# Seminar: Editing a Nanobody Against a DUF7352 Domain

## The target and its site

Our target is a DUF7352 domain-containing protein from Bacteria candidate phyla. Every structure here is a model, and every effect on binding is a computed estimate; nothing has been measured at the bench.

Target sequence: MRTIYKYPIPIEGAFEIELPTGAMILSFQSQNGVPCIWAMVDTGFVEEERSFRLFGTGHPIGNIPKGVSLHYIGTMQQSQIPPLVWHLFEEAKK

The site mixes strands and loops. I11, L84 and W86 offer nonpolar surface, P82 and P83 form a proline-rich edge, and E12 brings negative charge. Nearby, N32 and G33 sit in a loop that leads into the strand residue V34.

The binder is a nanobody, numbered sequentially along the chain shown.

Starting binder sequence: QVQLVESGGGLVQAGGSLRLSCAASGFNSKYQIMAWYRQAPGKEREWVAAIIGNFGLTRYADSVKGRFTISRDNAKNTVYLQMNSLKPEDTAVYYCNVLLQNLPGPSENYWGQGTQVTVSA

Structure prediction before any mutation:
């Protein structure tokens, strides 16, 4: 079945999520203060691990492994006070 | 159970320094935002500084930038607020706050009982 799932994410610089093969990430937004991604998935497909990087505004972008590129997903404001703005990327092999 | 215990408050002259501590227990610090708030008599509670999880990323209110520094000792599960160049308008009760991210589950918000900081002119 093709549908849209929500995946809450941890506030971590690097993390992995199990997603059905071929999942398309649609957006990165806050829901009730919780950072989430929404993805179009086919629930009949086997899950695979997908890797992500999360940065705050002004956070240095370093220590990216050789042969890995960052693909931008989105930016979301978690809160105004404290001012927390996150930028999400997916890691991909070049 | 989650416990937050502030310490380090006191009376200090304007231009002086204090270091506040917040000892935290009863939770995993990996998925958390720790912050300091303050409340002066007759005013609403205001945010002062925050430190984000295992990033070490910090944020400050405009009124304290350049004077206050938030830091964290993960081994002791303790957050600090170094307050320099103190002004009488910094006089307040300072509260430690922890926002815990549960996955899955709702986020949880915890407060300490506060520590008094008094800055004399």
């Amino acid at each position: 079945m093709r549908t849209i799932y929500k995946y809450p994410i941890p506030i971590e610089g690097a993390f992995e999520i199990e997603l059905p093969t071929g999942a398309m990430i649609l957006s990165f937004q806050s829901q009730n203060g919780v950072p989430c991604i929404w993805a179009m998935v086919d629930t009949g497909f086997v899950e695979e691990e997908r890797s992500f990087r999360l940065f705050g505004t002004g956070h240095p972008i370093g220590n990216i492994p050789k042969g890995v590129s960052l693909h931008y997903i989105g930016t979301m404001q978690q809160s105004q006070i404290p001012p927390l703005v996150w930028h999400l990327f997916e890691e991909a092999k070049k | 159970q989650v416990q937050l215990v502030e310490s380090g408050g006191g009376l200090v002259q304007a231009g002086g320094s204090l270091r506040l501590s917040c000892a935290a227990s009863g939770f995993n610090s990996k998925y958390q935002i720790m912050a300091w708030y303050r409340q002066a008599p007759g005013k609403e509670r205001e945010w002062v500084a925050a430190i984000i999880g295992n990033f070490g990323l910090t944020r400050y209110a405009d009124s304290v930038k350049g004077r206050f520094t938030i830091s964290r000792d993960n081994a002791k599960n303790t957050v600090y607020l170094q307050m320099n160049s103190l002004k009488p308008e910094d006089t307040a009760v300072y509260y430690c706050n922890v926002l815990l991210q549960n996955l899955p589950g709702p986020s949880e918000n915890y407060w300490g009982q506060g520590t008094q900081v008094t800055v004399s002119a």

In its model, the binder's CDR2 does much of the work. F55 reaches I11, E12, G13, H59 and W86, while I52 and L57 also meet W86. A50 touches P82, and R59 hydrogen-bonds to the backbone of T57 and P83. In CDR1, K30 forms a salt bridge with E12, and Y31 and I33 add contacts. CDR3 contributes Q101 and L103, and framework W47 covers the prolines. This is our first working design.

## A50R + F55Y

This mutant pairs two CDR2 edits, A50→R and F55→Y. Predicted affinity falls sharply, and the model no longer places the binder with confidence. In the working design, A50 sits against P82 and F55 spans I11 to W86. Perhaps a large charged side chain at 50 and an added hydroxyl at 55 both suit these nonpolar contacts poorly, but the pair can't be separated. The working design stays.

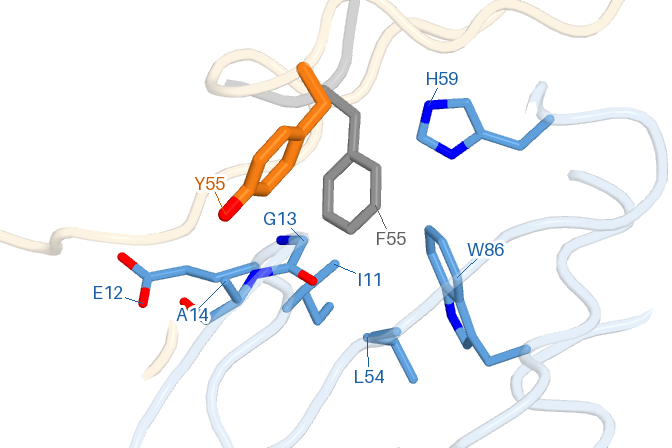
Close-up of F55→Y laid onto the earlier design's pose, with the old side chain gray, the new one orange, and target residues including I11, E12 and W86 blue. Throughout, dashed lines are the polar contacts of just the one model drawn; some don't hold up in repeat predictions, and the text doesn't count them.

## Y31M + L57E + R59K + S107F

Here Y31→M in CDR1 joins L57→E and R59→K in CDR2 and S107→F in CDR3. The combination is predicted to be very damaging, with no dependable placement. Before the edits, Y31 touches P10 and E12, L57 meets W86, and R59 bonds to the backbone of T57 and P83; S107 has no steady contact. One likely problem is the negative charge that L57→E brings to W86, though any of the four could contribute. None is kept.

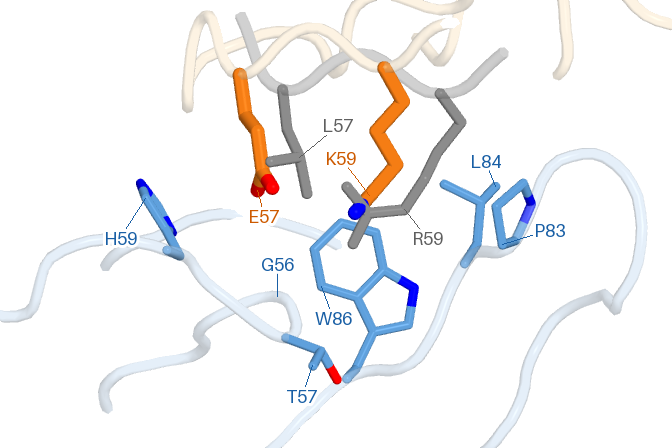
Close-up of R59→K and L57→E, with target residues including T57, P83 and W86.

## I52A + N102R

I52→A trims a CDR2 side chain, and N102→R adds a positive charge in CDR3. This mutant outperforms the working design in silico. A52 still touches L84 and W86, while R102, like N102 before it, makes no steady contact. Around them, I33 gains Q78, and N54 gains a backbone-to-backbone hydrogen bond with I11 and a contact with E12. K30 loses its salt bridge with E12, and both Y31 and Q101 lose P10. Perhaps the smaller residue at 52 lets its neighbors settle better, but the edits aren't tested apart. Both carry forward.

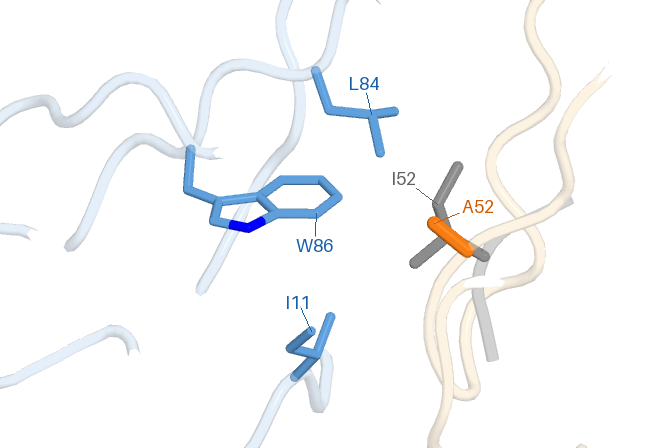
Close-up of I52→A, with target residues I11, L84 and W86.

## A50S

This mutant makes one edit, A50→S, in CDR2. It is predicted to be very harmful, and the confident pose disappears. A50 rests on P82. Serine is nearly as small as alanine but polar, so the likeliest objection is the hydroxyl beside a nonpolar proline. The working design keeps A50.

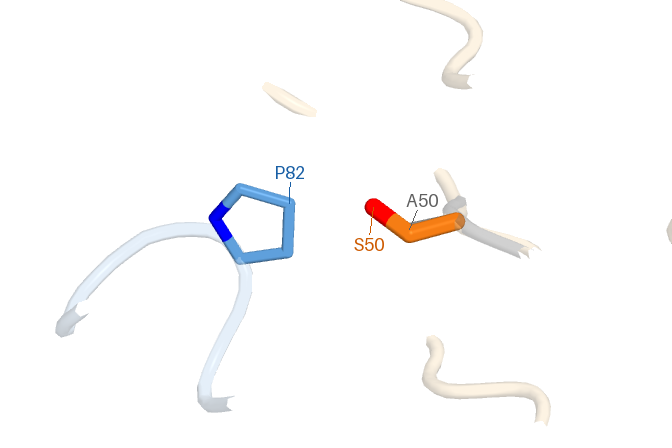
Close-up of A50→S laid onto the earlier design's pose, with target residue P82.

## Y31L + F55G + G105A + S107R

Four edits arrive together: Y31→L in CDR1, F55→G in CDR2, and G105→A and S107→R in CDR3. The mutant underperforms badly in silico and has no reliable pose. Y31 had touched E12, G105 had only grazed V34, and the S107 side chain had hydrogen-bonded to the backbone of G33. F55→G is a plausible culprit, since it removes the whole side chain that reaches I11, E12, G13, H59 and W86. Still, the blame is shared, and all four are dropped.

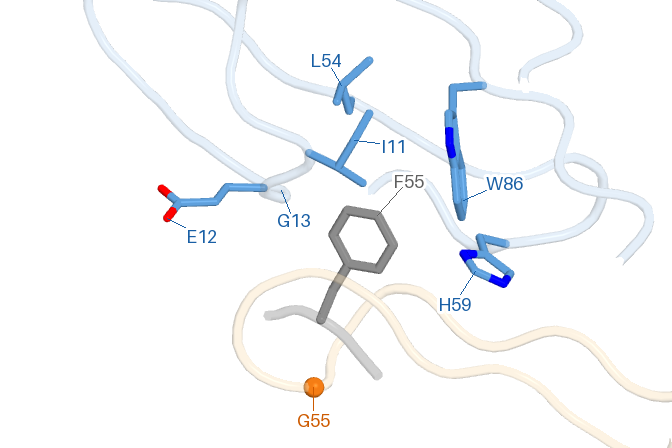
Close-up of F55→G, with target residues including I11, E12, H59 and W86.

## F55H

Now F55→H stands alone. Predicted affinity drops steeply, and the binder's placement becomes uncertain. Histidine keeps an aromatic ring, but a smaller and more polar one, which probably suits the nonpolar surfaces of I11 and W86 less well than phenylalanine. F55 remains in the working design.

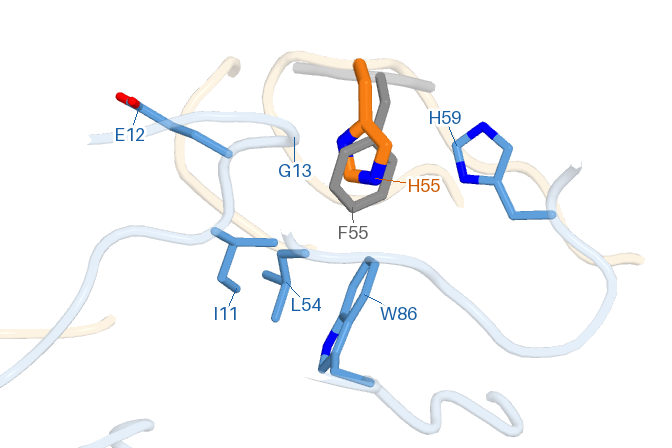
Close-up of F55→H, with target residues including I11, E12, H59 and W86.

## S107A

S107→A removes a hydroxyl from CDR3. The edit is predicted to be advantageous. S107 used its side chain to hydrogen-bond to the backbone of G33. A107 can't do that, but its own backbone now bonds with the backbone of N32, and its side chain rests on G33. A small nonpolar residue seems to fit this tight spot. A107 joins the working design.

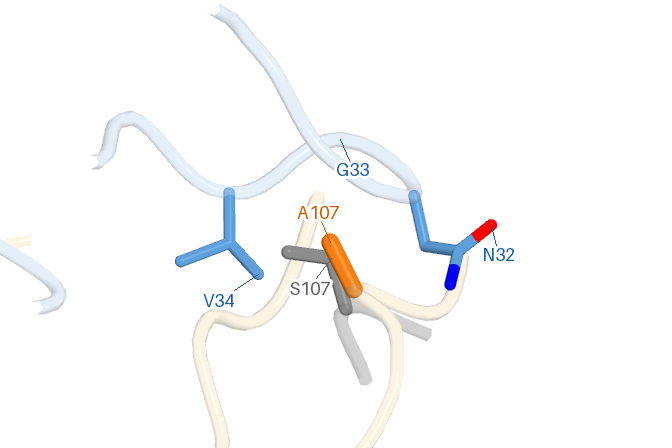
Close-up of S107→A, with target residues N32, G33 and V34.

## L99I + A107T

This mutant combines two CDR3 edits, L99→I and A107→T. Predicted affinity falls, though the pose survives. I99 loses a slight touch on Q78. T107 loses the backbone bond with N32 and only brushes N32, G33 and V34. L103 gains I9 and P10, which evidently doesn't compensate. Threonine's extra bulk and polarity may disturb the fit at 107, but L99→I came along too. Neither is kept.

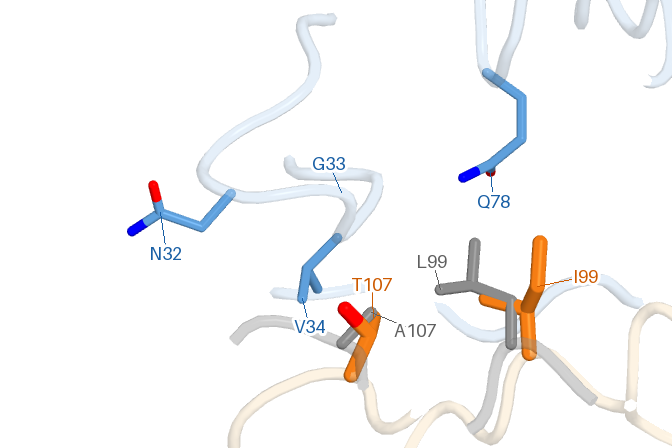
Close-up of A107→T and L99→I, with target residues N32, G33, V34 and Q78.

## A50L + L57R

Both edits fall in CDR2: A50→L and L57→R. The pair is predicted to be severely damaging, and the model loses confidence in the placement. A50 had touched P82, and L57 had covered H59 and W86. Leucine may be too large at 50, and arginine puts charge where a nonpolar side chain was working. Which matters more is unknown, so the working design is unchanged.

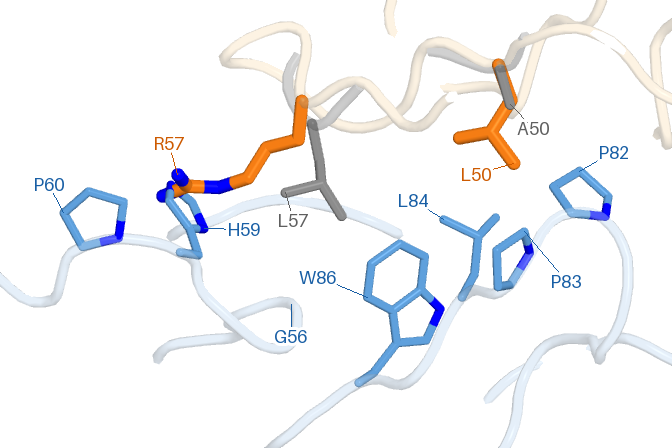
Close-up of L57→R and A50→L laid onto the earlier design's pose, with target residues including H59, P82 and W86.

## Y31W + N54Q + P106L + A107S

Y31→W in CDR1 and N54→Q in CDR2 join P106→L and A107→S in CDR3. Predicted affinity collapses, along with the confident pose. N54 is busy in the working design: its backbone bonds with that of I11, its side chain bonds to the backbone of G13, and it touches E12. Glutamine keeps the amide but is longer, which may upset that arrangement. The other edits disturb contacts with E12, N32 and G33, so the cause stays open. All four are set aside.

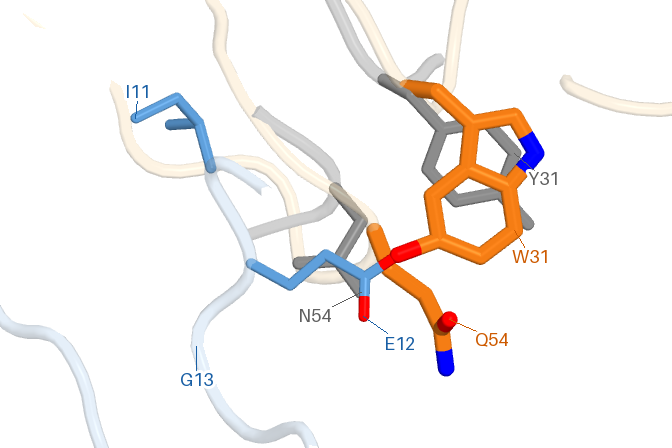
Close-up of N54→Q and Y31→W, with target residues I11, E12 and G13.

## F55I

Back to one edit, F55→I. It is predicted to be harmful, but this time a confident pose remains. I55 still meets E12, G13, H59 and W86 and picks up L54, yet it loses I11. Isoleucine is nonpolar but smaller and not aromatic, so it probably covers the surface less completely. F55 stays.

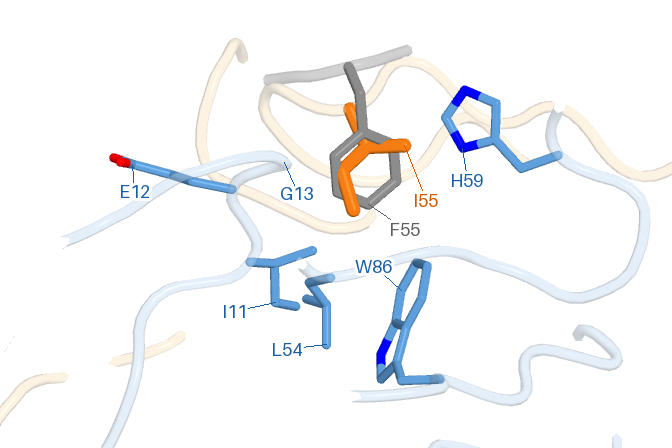
Close-up of F55→I, with target residues including I11, L54, H59 and W86.

## I33Y + N54Y + F55L + L99I

I33→Y in CDR1, N54→Y and F55→L in CDR2, and L99→I in CDR3 make up this mutant. It trails the working design by a wide margin in silico, without a trustworthy pose. I33 had nestled against I11, Q78 and L84. Tyrosine at 54 also lacks the amide that N54 offers to the backbone of G13, a likely loss among several. Nothing carries forward.

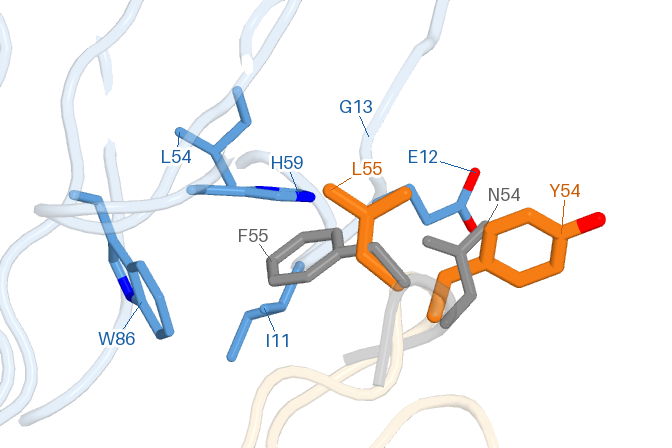
Close-up of F55→L and N54→Y laid onto the earlier design's pose, with target residues including I11, E12, G13 and W86.

## Y31K + F55G + L57R + L103F

The edits are Y31→K in CDR1, F55→G and L57→R in CDR2, and L103→F in CDR3. Together they are predicted to be highly damaging, and no confident placement emerges. Lysine might have suited E12 by charge, and L103 had touched only P8. The probable trouble is in CDR2, where two nonpolar side chains facing W86 are lost at once. The working design holds.

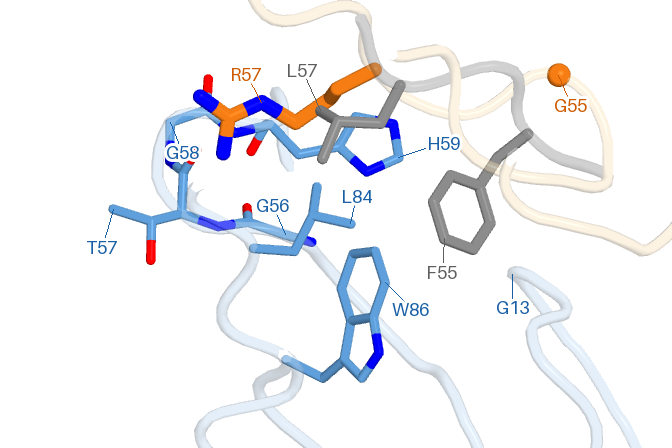
Close-up of F55→G and L57→R laid onto the earlier design's pose, with target residues including G13, H59 and W86.

## Y31S + L57M + G105F + P106V

This mutant takes Y31→S in CDR1, L57→M in CDR2, and G105→F and P106→V in CDR3. Predicted affinity rises. S31 swaps a packing contact with E12 for a hydrogen bond, and M57 keeps H59 and W86 while adding G56. F105 now covers K6, Y7, P8 and C36, where G105 had only skimmed V34. V106 holds N32 more loosely than P106 did, and L103 lets go of P8. The new aromatic surface at 105 is a tempting explanation, but no variant isolates it. All four edits enter the working design.

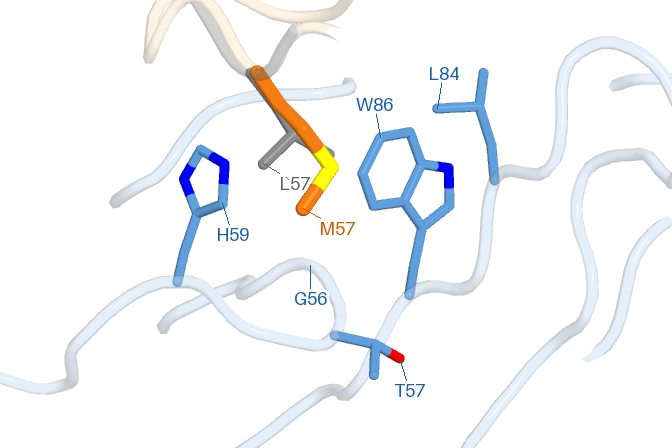
Close-up of L57→M, with target residues including G56, H59 and W86.

## Q101W

Q101→W places a large aromatic residue in CDR3. Alone, it is predicted to be damaging, though the pose holds. W101 keeps V34 and adds I11 and P35, while F105 loses Y7. The contacts don't clearly explain the decline; crowding by the bulky side chain is one possibility. Q101 stays.

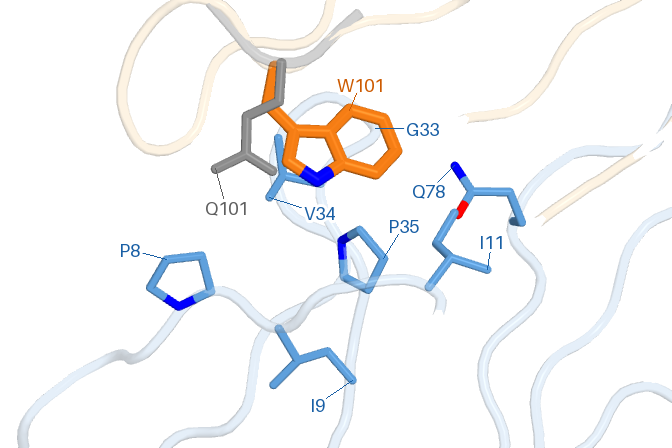
Close-up of Q101→W, with target residues including I11, V34 and P35.

## S31D + I33D + N54D + M57F

Three acids, S31→D, I33→D and N54→D, arrive with M57→F. The mutant is predicted to be profoundly harmful, and the confident pose is gone. S31 and N54 both contact E12, so new negative charges there probably meet repulsion, while D33 puts charge among I11, Q78 and L84. The effect of M57→F is hidden by its company. The working design stands.

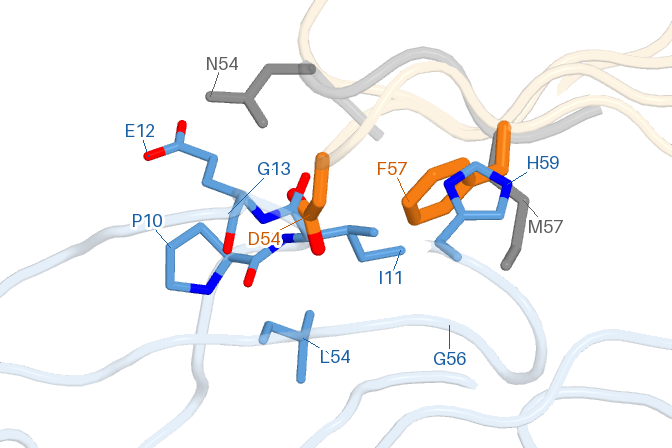
Close-up of M57→F and N54→D laid onto the earlier design's pose, with target residues including I11, E12, G13 and H59.

## The design we end with

The overall best is the working design that carries Y31→S, I52→A, L57→M, N102→R, G105→F, P106→V and S107→A. Its predicted affinity is far above the starting binder's, and its modelled interface is confident.

Final binder sequence: QVQLVESGGGLVQAGGSLRLSCAASGFNSKSQIMAWYRQAPGKEREWVAAIAGNFGMTRYADSVKGRFTISRDNAKNTVYLQMNSLKPEDTAVYYCNVLLQRLPFVAENYWGQGTQVTVSA

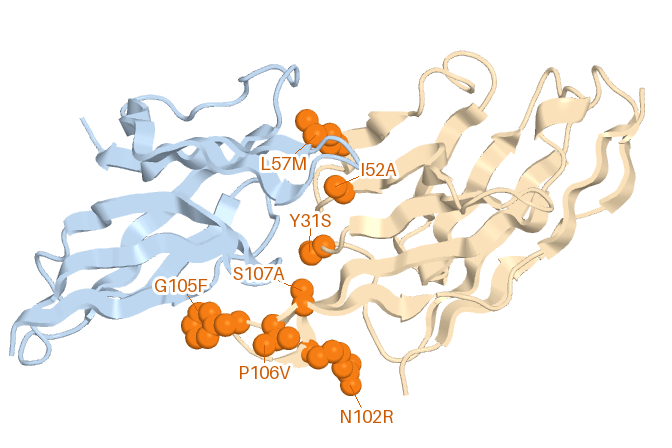
The whole final complex, with the target pale blue, the binder pale orange, and side chains that differ from the start shown as orange spheres.

## What this target wants from a binder

The predictions favor a nonpolar CDR2 center. Position 55 wants phenylalanine: histidine and isoleucine each fail alone in silico, and tyrosine, leucine and glycine appear only in losing combinations. Position 50, against P82, wants alanine; even serine alone is predicted to be very harmful. At 57, leucine and methionine both serve against H59 and W86, while charged replacements appear only in poor combinations.

Near E12, keep N54, whose every tested replacement sits in a failing group, and avoid adding acids. Serine at 31 is compatible with the best prediction, but its own share is unknown. I33 and R59 also look worth keeping, on similarly bundled evidence.

In CDR3, position 107 favors small, nonpolar alanine beside N32 and G33. Phenylalanine at 105 offers broad contact with K6, Y7, P8 and C36, though its benefit is inferred from a group. Q101 is better left alone than enlarged to tryptophan. More contact, as that edit shows, doesn't guarantee a better prediction.